Our target is a phosphoribosyl-ATP pyrophosphatase from Chloroflexota, or possibly one domain of it: MVEMLAQLEKIVHSRQQQPKPGSYTNQLLEAGLTRIAQKVGEEGVEVVVAALAQDEDALLGEMADWLYHATVLLAMRGISWEQVEGILRARHRPDAPTTPPLPGTGDPENPGS

We start from this 73-residue minibinder: SKKRIAKIVMAVLRGFIVGIAASPPEARPELMNILRGIREHQIKKYGLQEYKKELEEVVSNEALEEAVKELEQ

Computed backbone of the complex, before any changes:
Amino acid sequence: MVEMLAQLEKIVHSRQQQPKPGSYTNQLLEAGLTRIAQKVGEEGVEVVVAALAQDEDALLGEMADWLYHATVLLAMRGISWEQVEGILRARHRPDAPTTPPLPGTGDPENPGS
Amino acid sequence: SKKRIAKIVMAVLRGFIVGIAASPPEARPELMNILRGIREHQIKKYGLQEYKKELEEVVSNEALEEAVKELEQ
Repeated sequence: MVEMLAQLEKIVHSRQQQPKPGSYTNQLLEAGLTRIAQKVGEEGVEVVVAALAQDEDALLGEMADWLYHATVLLAMRGISWEQVEGILRARHRPDAPTTPPLPGTGDPENPGS
Repeated sequence: SKKRIAKIVMAVLRGFIVGIAASPPEARPELMNILRGIREHQIKKYGLQEYKKELEEVVSNEALEEAVKELEQ
């Protein structure tokens, strides 16, 4: 997990439990899930625009904005970045049945089958 | 250029329309309203007022109906 995402997640949780007036995070939390989801969509478009039509600094900025808003979205749904990381780890390993085929369970003369 | 940015924005919004078309029919009106908000934000951010008609056509009930028909094939 990126260290900064874990710290950002803790900050967002802190704002849920102890709201800080004037905080942008609290403005998002008060606006609600639909508004936060819209911000994630907006930043998603801006990431694509930056990637295809702008420079590296623009792309880095939009990715940071997207990650920030995604963190707030997940917090509103009670989901952690660790749970998301778990999904990515499962995808990294071959997506196979509970018992993947062993060389002896296939035709010995067609080992790639 | 604003023309290139407008084309990229339109392409992304078309992608969202496909996602909405794959959603349950009862969720589509709220999702379309969210997508219209996203469109308006991009128009303001990038100064795309001269492409407003094209952007409105991309996010429209007609575009959604066409996307639903495409998924049914």

The site is mostly helical. The target presents a nonpolar strip of Gly41, Val45, Val48, Val49 and Leu52, with acidic Glu42, Glu46 and Glu62 nearby and Thr34 and Gln38 at one end. The binder meets it with two helices. Every structure and every verdict on binding here comes from calculation, with nothing measured in the lab. A script picks the substitutions, and we compare each step with the baseline, the best design so far.

## Step 1: positions 22 and 42

We begin with p.Ala22Gln and p.Gln42Asn. Binder Ala22 has no lasting contact, while Gln42 rests against target Val45 and Glu46 and hydrogen-bonds to Glu46 and the Glu42 backbone.

Predicted affinity is essentially unchanged, so the baseline stays. Gln22 makes no lasting contact either, Asn42 keeps only target Val45, and binder Tyr46 stops packing against target Glu46. Those hydrogen bonds may be worth little, perhaps because water is an equally good partner.

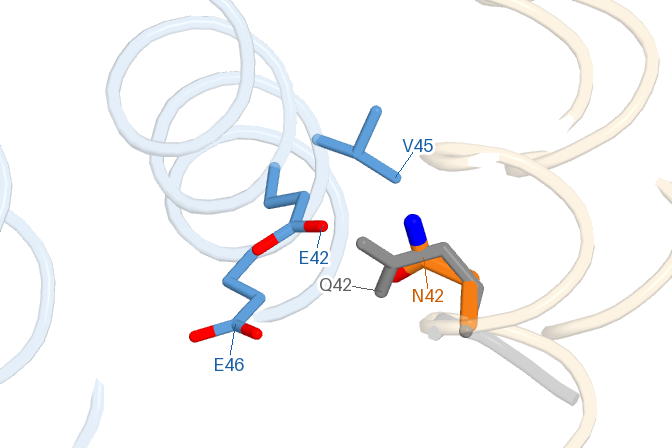
Binder p.Gln42Asn, with the old side chain gray, the new one orange, and target Glu42, Val45 and Glu46 blue. Here and below, any dashes link polar atoms that lie close in one sampled model; some don't hold up in repeat predictions, and the text doesn't count them.

## Step 2: positions 12 and 42

Now take p.Val12Ala with p.Gln42Leu. Binder Val12 touches target Val45 and Val48, and Gln42 has the contacts we just saw.

The calculation favors this pair, which becomes the baseline. Ala12 and Leu42 each touch only target Val45, where binder Phe16 now settles as Val9 eases away. A smaller side chain may make room while leucine improves the nonpolar cover, though we cannot separate their effects.

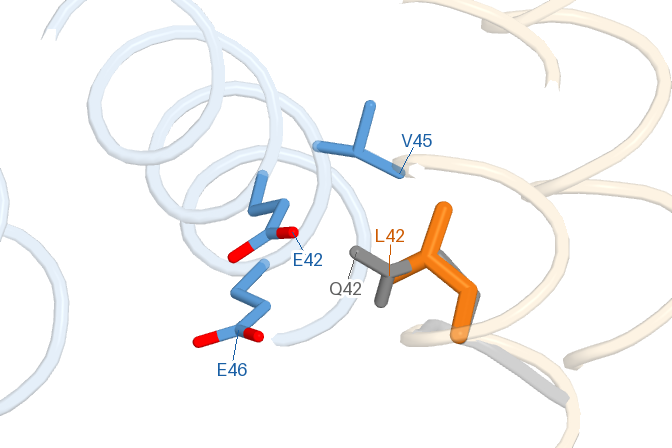
Binder p.Gln42Leu beside target Glu42, Val45 and Glu46.

## Step 3: positions 12 and 42 again

Next come p.Ala12Pro and p.Leu42Gln, replacing two residues that lie against target Val45.

Predicted affinity is lower. Pro12 still touches that valine, Gln42 recovers its original contacts, and binder Val9 returns. However, binder Phe16 loses target Val45, and binder Ile5 loses target Val49. Proline cannot donate a backbone hydrogen bond and may distort the first helix, although losing leucine could also matter.

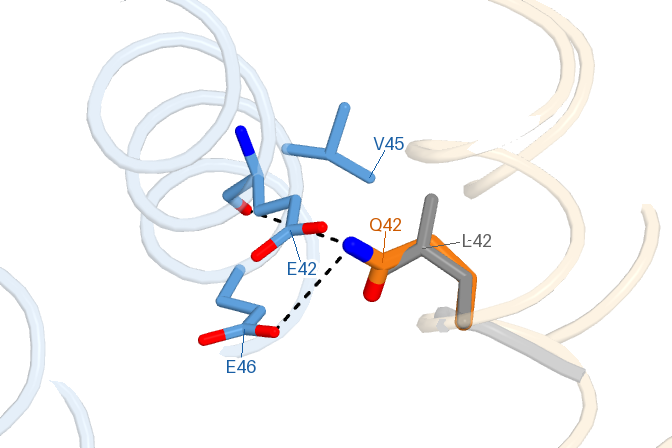
Binder p.Leu42Gln with target Glu42, Val45 and Glu46.

## Step 4: position 8

Binder Ile8 nestles among target Val48, Val49 and Leu52. The substitution is p.Ile8Arg.

It is disfavored by the calculation. Arg8 retains only target Leu52, and a flexible, charged side chain is probably a poor substitute for a compact hydrocarbon on this oily patch.

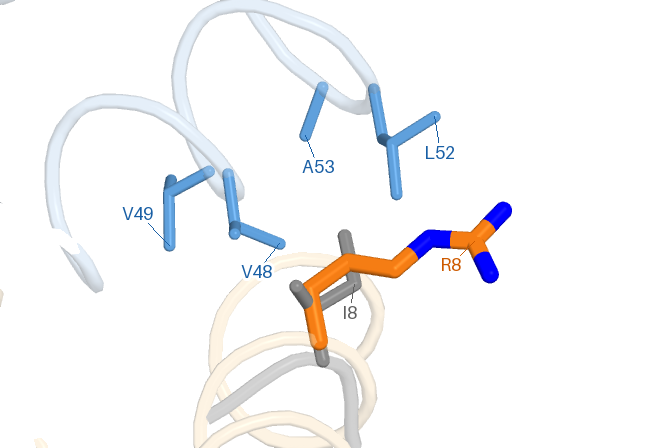
Binder p.Ile8Arg near target Val48, Val49, Leu52 and Ala53.

## Step 5: position 46

With p.Tyr46Asn, we replace a ring that lies across target Glu46 and Val49.

The result is lower predicted affinity. Asn46 hydrogen-bonds to target Glu46, which also gains packing from binder Leu42 but loses its salt bridge to binder Lys45. Target Val49 loses the ring, and the new polar contact apparently cannot repay these losses.

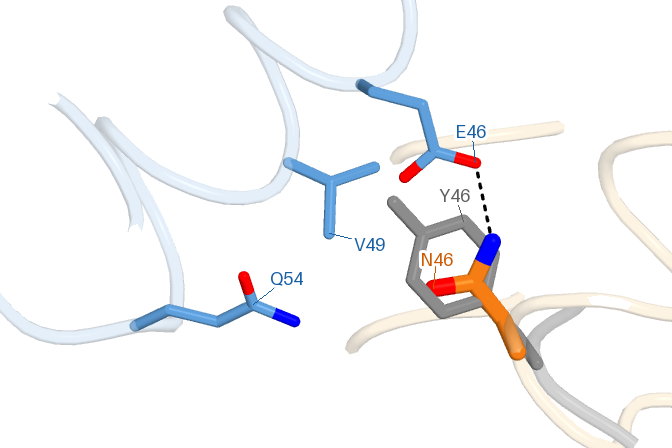
Binder p.Tyr46Asn alongside target Glu46, Val49 and Gln54.

## Step 6: position 42

Binder Leu42 sits against target Val45, close to two glutamates. What does p.Leu42Arg do?

Predicted affinity is far lower, and the model finds no convincing bound arrangement. Glutamine, asparagine and leucine have all been accommodated here, so arginine may be too long, or too costly to bury, despite the neighboring acids.

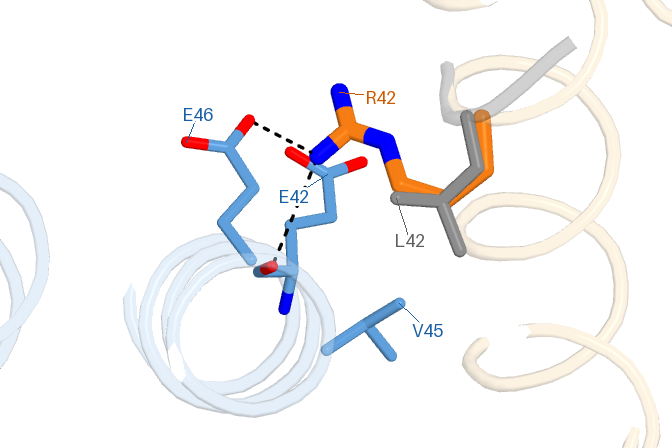
Binder p.Leu42Arg with target Glu42, Val45 and Glu46.

## Step 7: position 5

The substitution p.Ile5Ala shortens a side chain that touches target Val49.

The calculation strongly disfavors it, and no reliable docking remains. Alanine suits helices, so the likelier problem is lost nonpolar bulk, either against the target or within the binder.

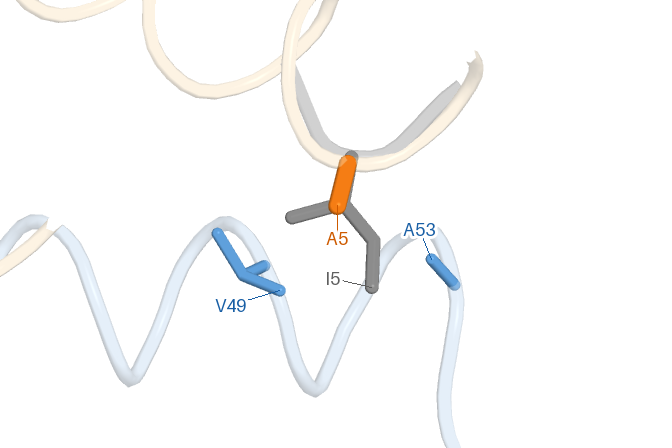
Binder p.Ile5Ala, laid onto the earlier design's pose, near target Val49 and Ala53.

## Step 8: positions 9 and 37

Here we combine p.Val9Met and p.Gly37Ser. Binder Val9 only grazes target Val45 and Val49, and Gly37 just brushes target Gln38 and Glu42.

Together they give lower predicted affinity. Met9 skims target Val45, Ser37 keeps the same faint contacts, and binder Leu42 picks up target Glu46. These small shifts do not explain the decline.

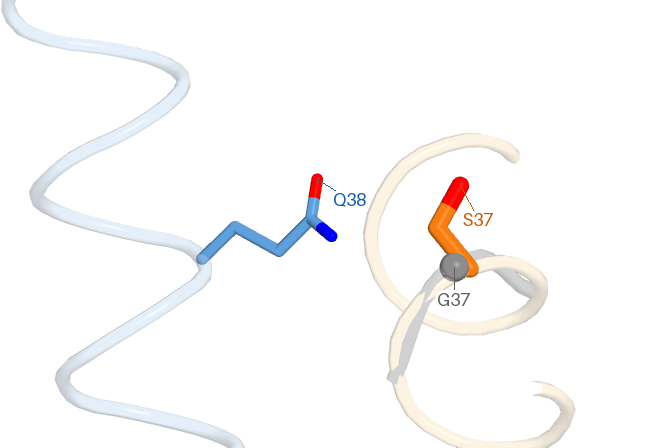
Binder p.Gly37Ser next to target Gln38.

## Step 9: positions 8 and 34

This step pairs p.Ile8Arg with p.Ile34Val. Binder Ile8 covers target Val48, Val49 and Leu52, while Ile34 leans on target Thr34 and Gln38.

The pair is disfavored by the calculation. Arg8 again holds only target Leu52, and the shorter Val34 only target Gln38. Since the arginine was unfavorable alone, valine's share is unclear.

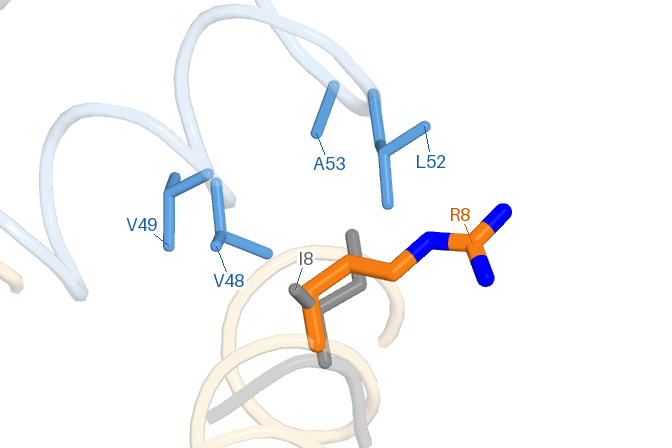
Binder p.Ile8Arg with target Val48, Val49, Leu52 and Ala53.

## Step 10: position 4

Binder Arg4 hydrogen-bonds to the backbone of target Leu52. We try p.Arg4Lys.

Predicted affinity holds about level, and the baseline keeps arginine. Lys4 preserves the bond and adds packing against target Ala53. Either long, basic donor seems to serve at this edge.

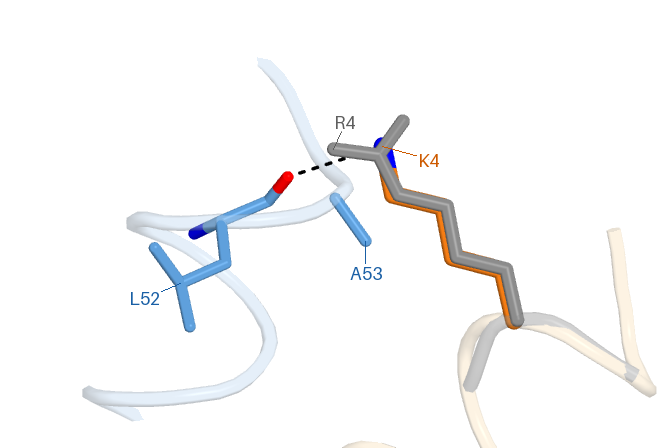
Binder p.Arg4Lys beside target Leu52 and Ala53.

## Step 11: positions 16 and 38

Consider p.Phe16Gln with p.Ile38Tyr. Binder Phe16 touches target Val45, and Ile38 fits against target Gly41 and Glu42.

Predicted affinity is much lower, with no trustworthy complex. Glycine lets a partner come close to the target's backbone, where tyrosine may be too bulky at position 38. Glutamine also removes an aromatic contact, so either substitution could be responsible.

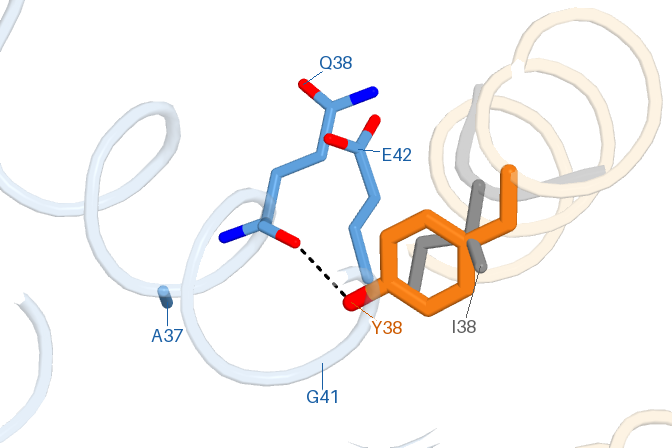
Binder p.Ile38Tyr near target Ala37, Gln38, Gly41 and Glu42.

## Step 12: positions 12 and 38

Now we have p.Ala12Leu and p.Ile38Thr. Binder Ala12 meets target Val45, while Ile38 covers target Gly41 and Glu42.

This combination is heavily disfavored by the calculation, which cannot place the binder with confidence. Leucine might crowd position 12, or the smaller, more polar threonine might leave position 38 underfilled.

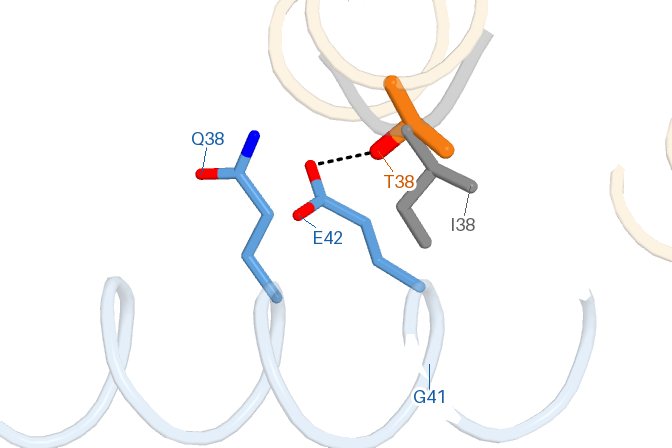
Binder p.Ile38Thr with target Gln38, Gly41 and Glu42.

## Step 13: position 16

The substitution p.Phe16Tyr adds a hydroxyl to the ring resting on target Val45.

Predicted affinity is higher, and we carry this forward as the baseline. Tyr16 keeps target Val45, packs against target Gly41 and hydrogen-bonds to that glycine's backbone. The benefit plausibly comes from adding a polar bond without giving up nonpolar contact, at a spot where no side chain shields the backbone.

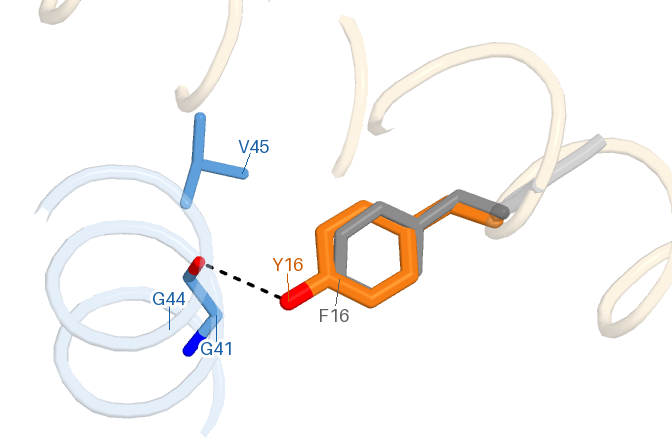
Binder p.Phe16Tyr beside target Gly41, Gly44 and Val45.

## Step 14: position 9

Binder Val9 lies just within reach of target Val45 and Val49. We enlarge it with p.Val9Leu.

The calculation disfavors the change, even though Leu9 now packs against target Val45. The contacts do not account for this. With the methionine variant also unfavorable, room here may be limited.

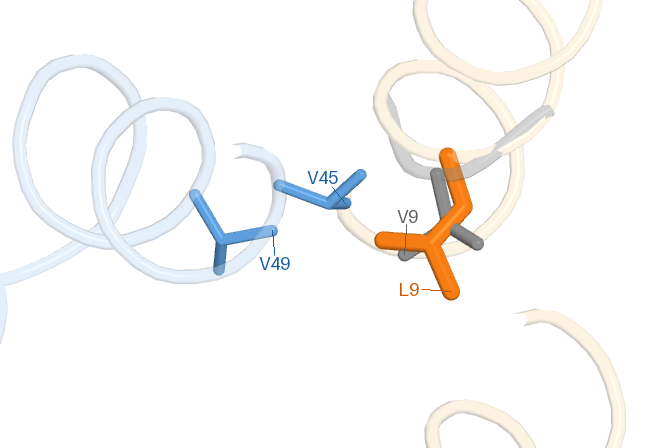
Binder p.Val9Leu near target Val45 and Val49.

## Step 15: positions 38 and 46

Next are p.Ile38Leu and p.Tyr46Phe. Binder Ile38 contacts target Gly41 and Glu42, and Tyr46 contacts target Glu46 and Val49.

Conservative as they look, they leave predicted affinity far lower and the docking uncertain. Isoleucine's branching or tyrosine's hydroxyl may matter, but this pair cannot tell us which.

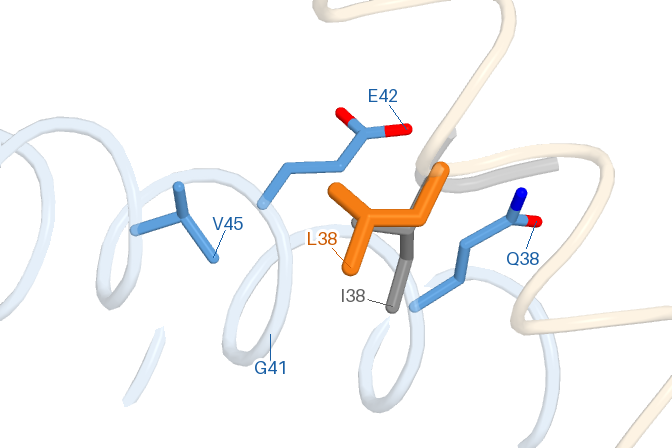
Binder p.Ile38Leu with target Gln38, Gly41, Glu42 and Val45.

## Step 16: positions 16 and 46

Both tyrosines change in p.Tyr16Arg and p.Tyr46Lys. Binder Tyr16 covers target Gly41 and Val45 and makes its backbone hydrogen bond, while Tyr46 spans target Glu46 and Val49.

The calculation strongly disfavors the pair and yields no dependable bound structure. Flexible cations probably cannot replace rings over the target's valines, though neither substitution is tested alone.

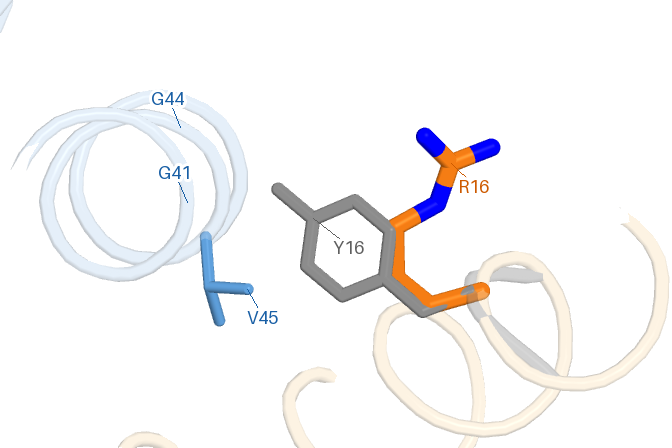
Binder p.Tyr16Arg, laid onto the earlier design's pose, near target Gly41, Gly44 and Val45.

## Step 17: position 38

With p.Ile38Pro, only the residue against target Gly41 and Glu42 changes.

Predicted affinity is much lower, and the binder has no well-defined placement. Proline may disrupt the second helix. Yet tyrosine, threonine and leucine here accompanied the same outcome, which hints that isoleucine's shape itself matters.

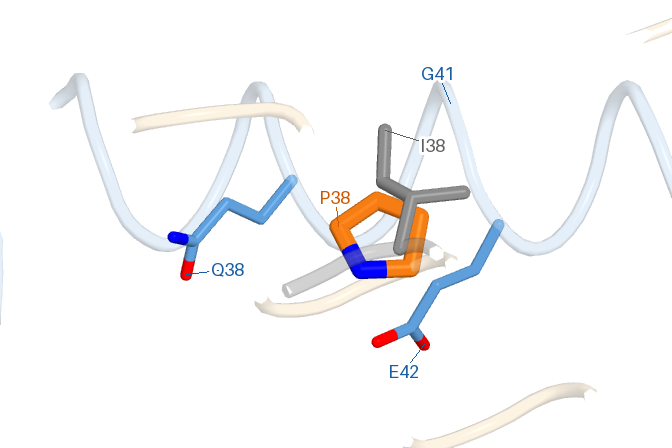
Binder p.Ile38Pro beside target Gln38, Gly41 and Glu42.

## Step 18: position 41

Binder His41 packs against target Glu42 and hydrogen-bonds to target Glu46. The substitution is p.His41Arg.

This one is disfavored by the calculation. Arg41 keeps the packing but loses the bond, and binder Glu30 loses its hydrogen bond to target Thr34. Histidine's shorter reach seems to suit this spot better than a full positive charge.

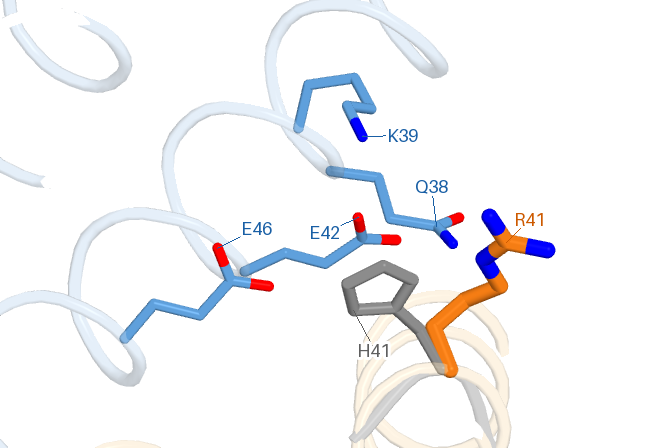
Binder p.His41Arg with target Gln38, Lys39, Glu42 and Glu46.

## Step 19: positions 29 and 30

We turn to p.Pro29Glu and p.Glu30Met in the second helix. Binder Pro29 has no persistent target contact, and Glu30 hydrogen-bonds to target Thr34.

Predicted affinity is higher, giving us a new baseline. Neither new residue stays in contact with the target, so the contacts offer no explanation. An effect on the binder's own helix is possible, but we cannot credit either substitution separately.

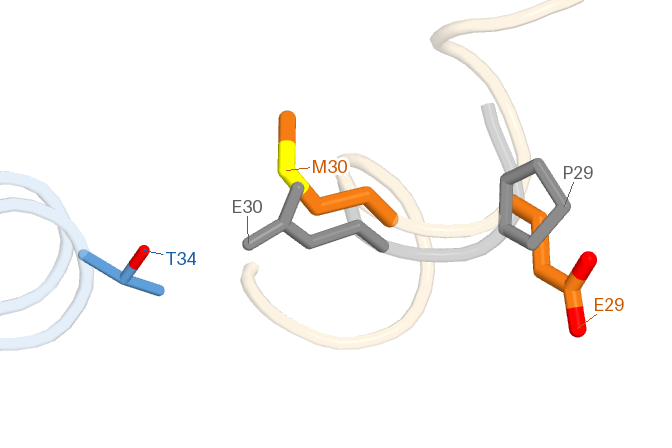
Binder p.Glu30Met and p.Pro29Glu with target Thr34.

## What the target asks of a binder

The best design overall has this sequence: SKKRIAKIVMAALRGYIVGIAASPPEAREMLMNILRGIREHLIKKYGLQEYKKELEEVVSNEALEEAVKELEQ

It carries p.Val12Ala, p.Phe16Tyr, p.Pro29Glu, p.Glu30Met and p.Gln42Leu. Its interface is confidently modelled, and its predicted affinity is far higher than at the start.

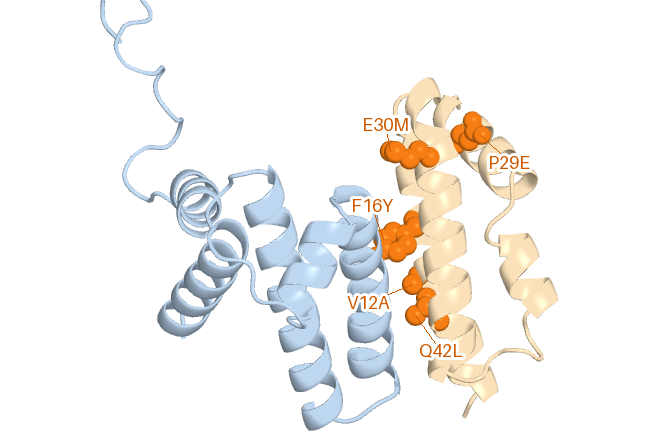
The whole final complex, with the target pale blue, the binder pale orange and side chains that differ from the start as orange spheres.

The predictions favor close nonpolar cover of the target's strip. Binder Ile5 and Ile8 take the end around target Val49, while Ala12, Leu42 and Tyr16 surround target Val45, with the tyrosine also bonding to the target's Gly41 backbone. Binder Ile38 against target Gly41 and Glu42 appears especially hard to replace, although only proline was tried there alone, and binder Ile34 extends the packing to target Thr34 and Gln38.

Along the acidic side, the favored design keeps binder His41 bonded to target Glu46, binder Lys45 paired with target Glu46 and Glu62, and the ring of binder Tyr46 over target Val49. Binder position 4 accepts arginine or lysine.

The calculations argue against arginine at binder positions 8, 41 and 42, proline within the contacting stretches of helix, shrinking positions 5 or 46, and enlarging position 9. They favor polar bonds that add to snug packing over ones that replace it.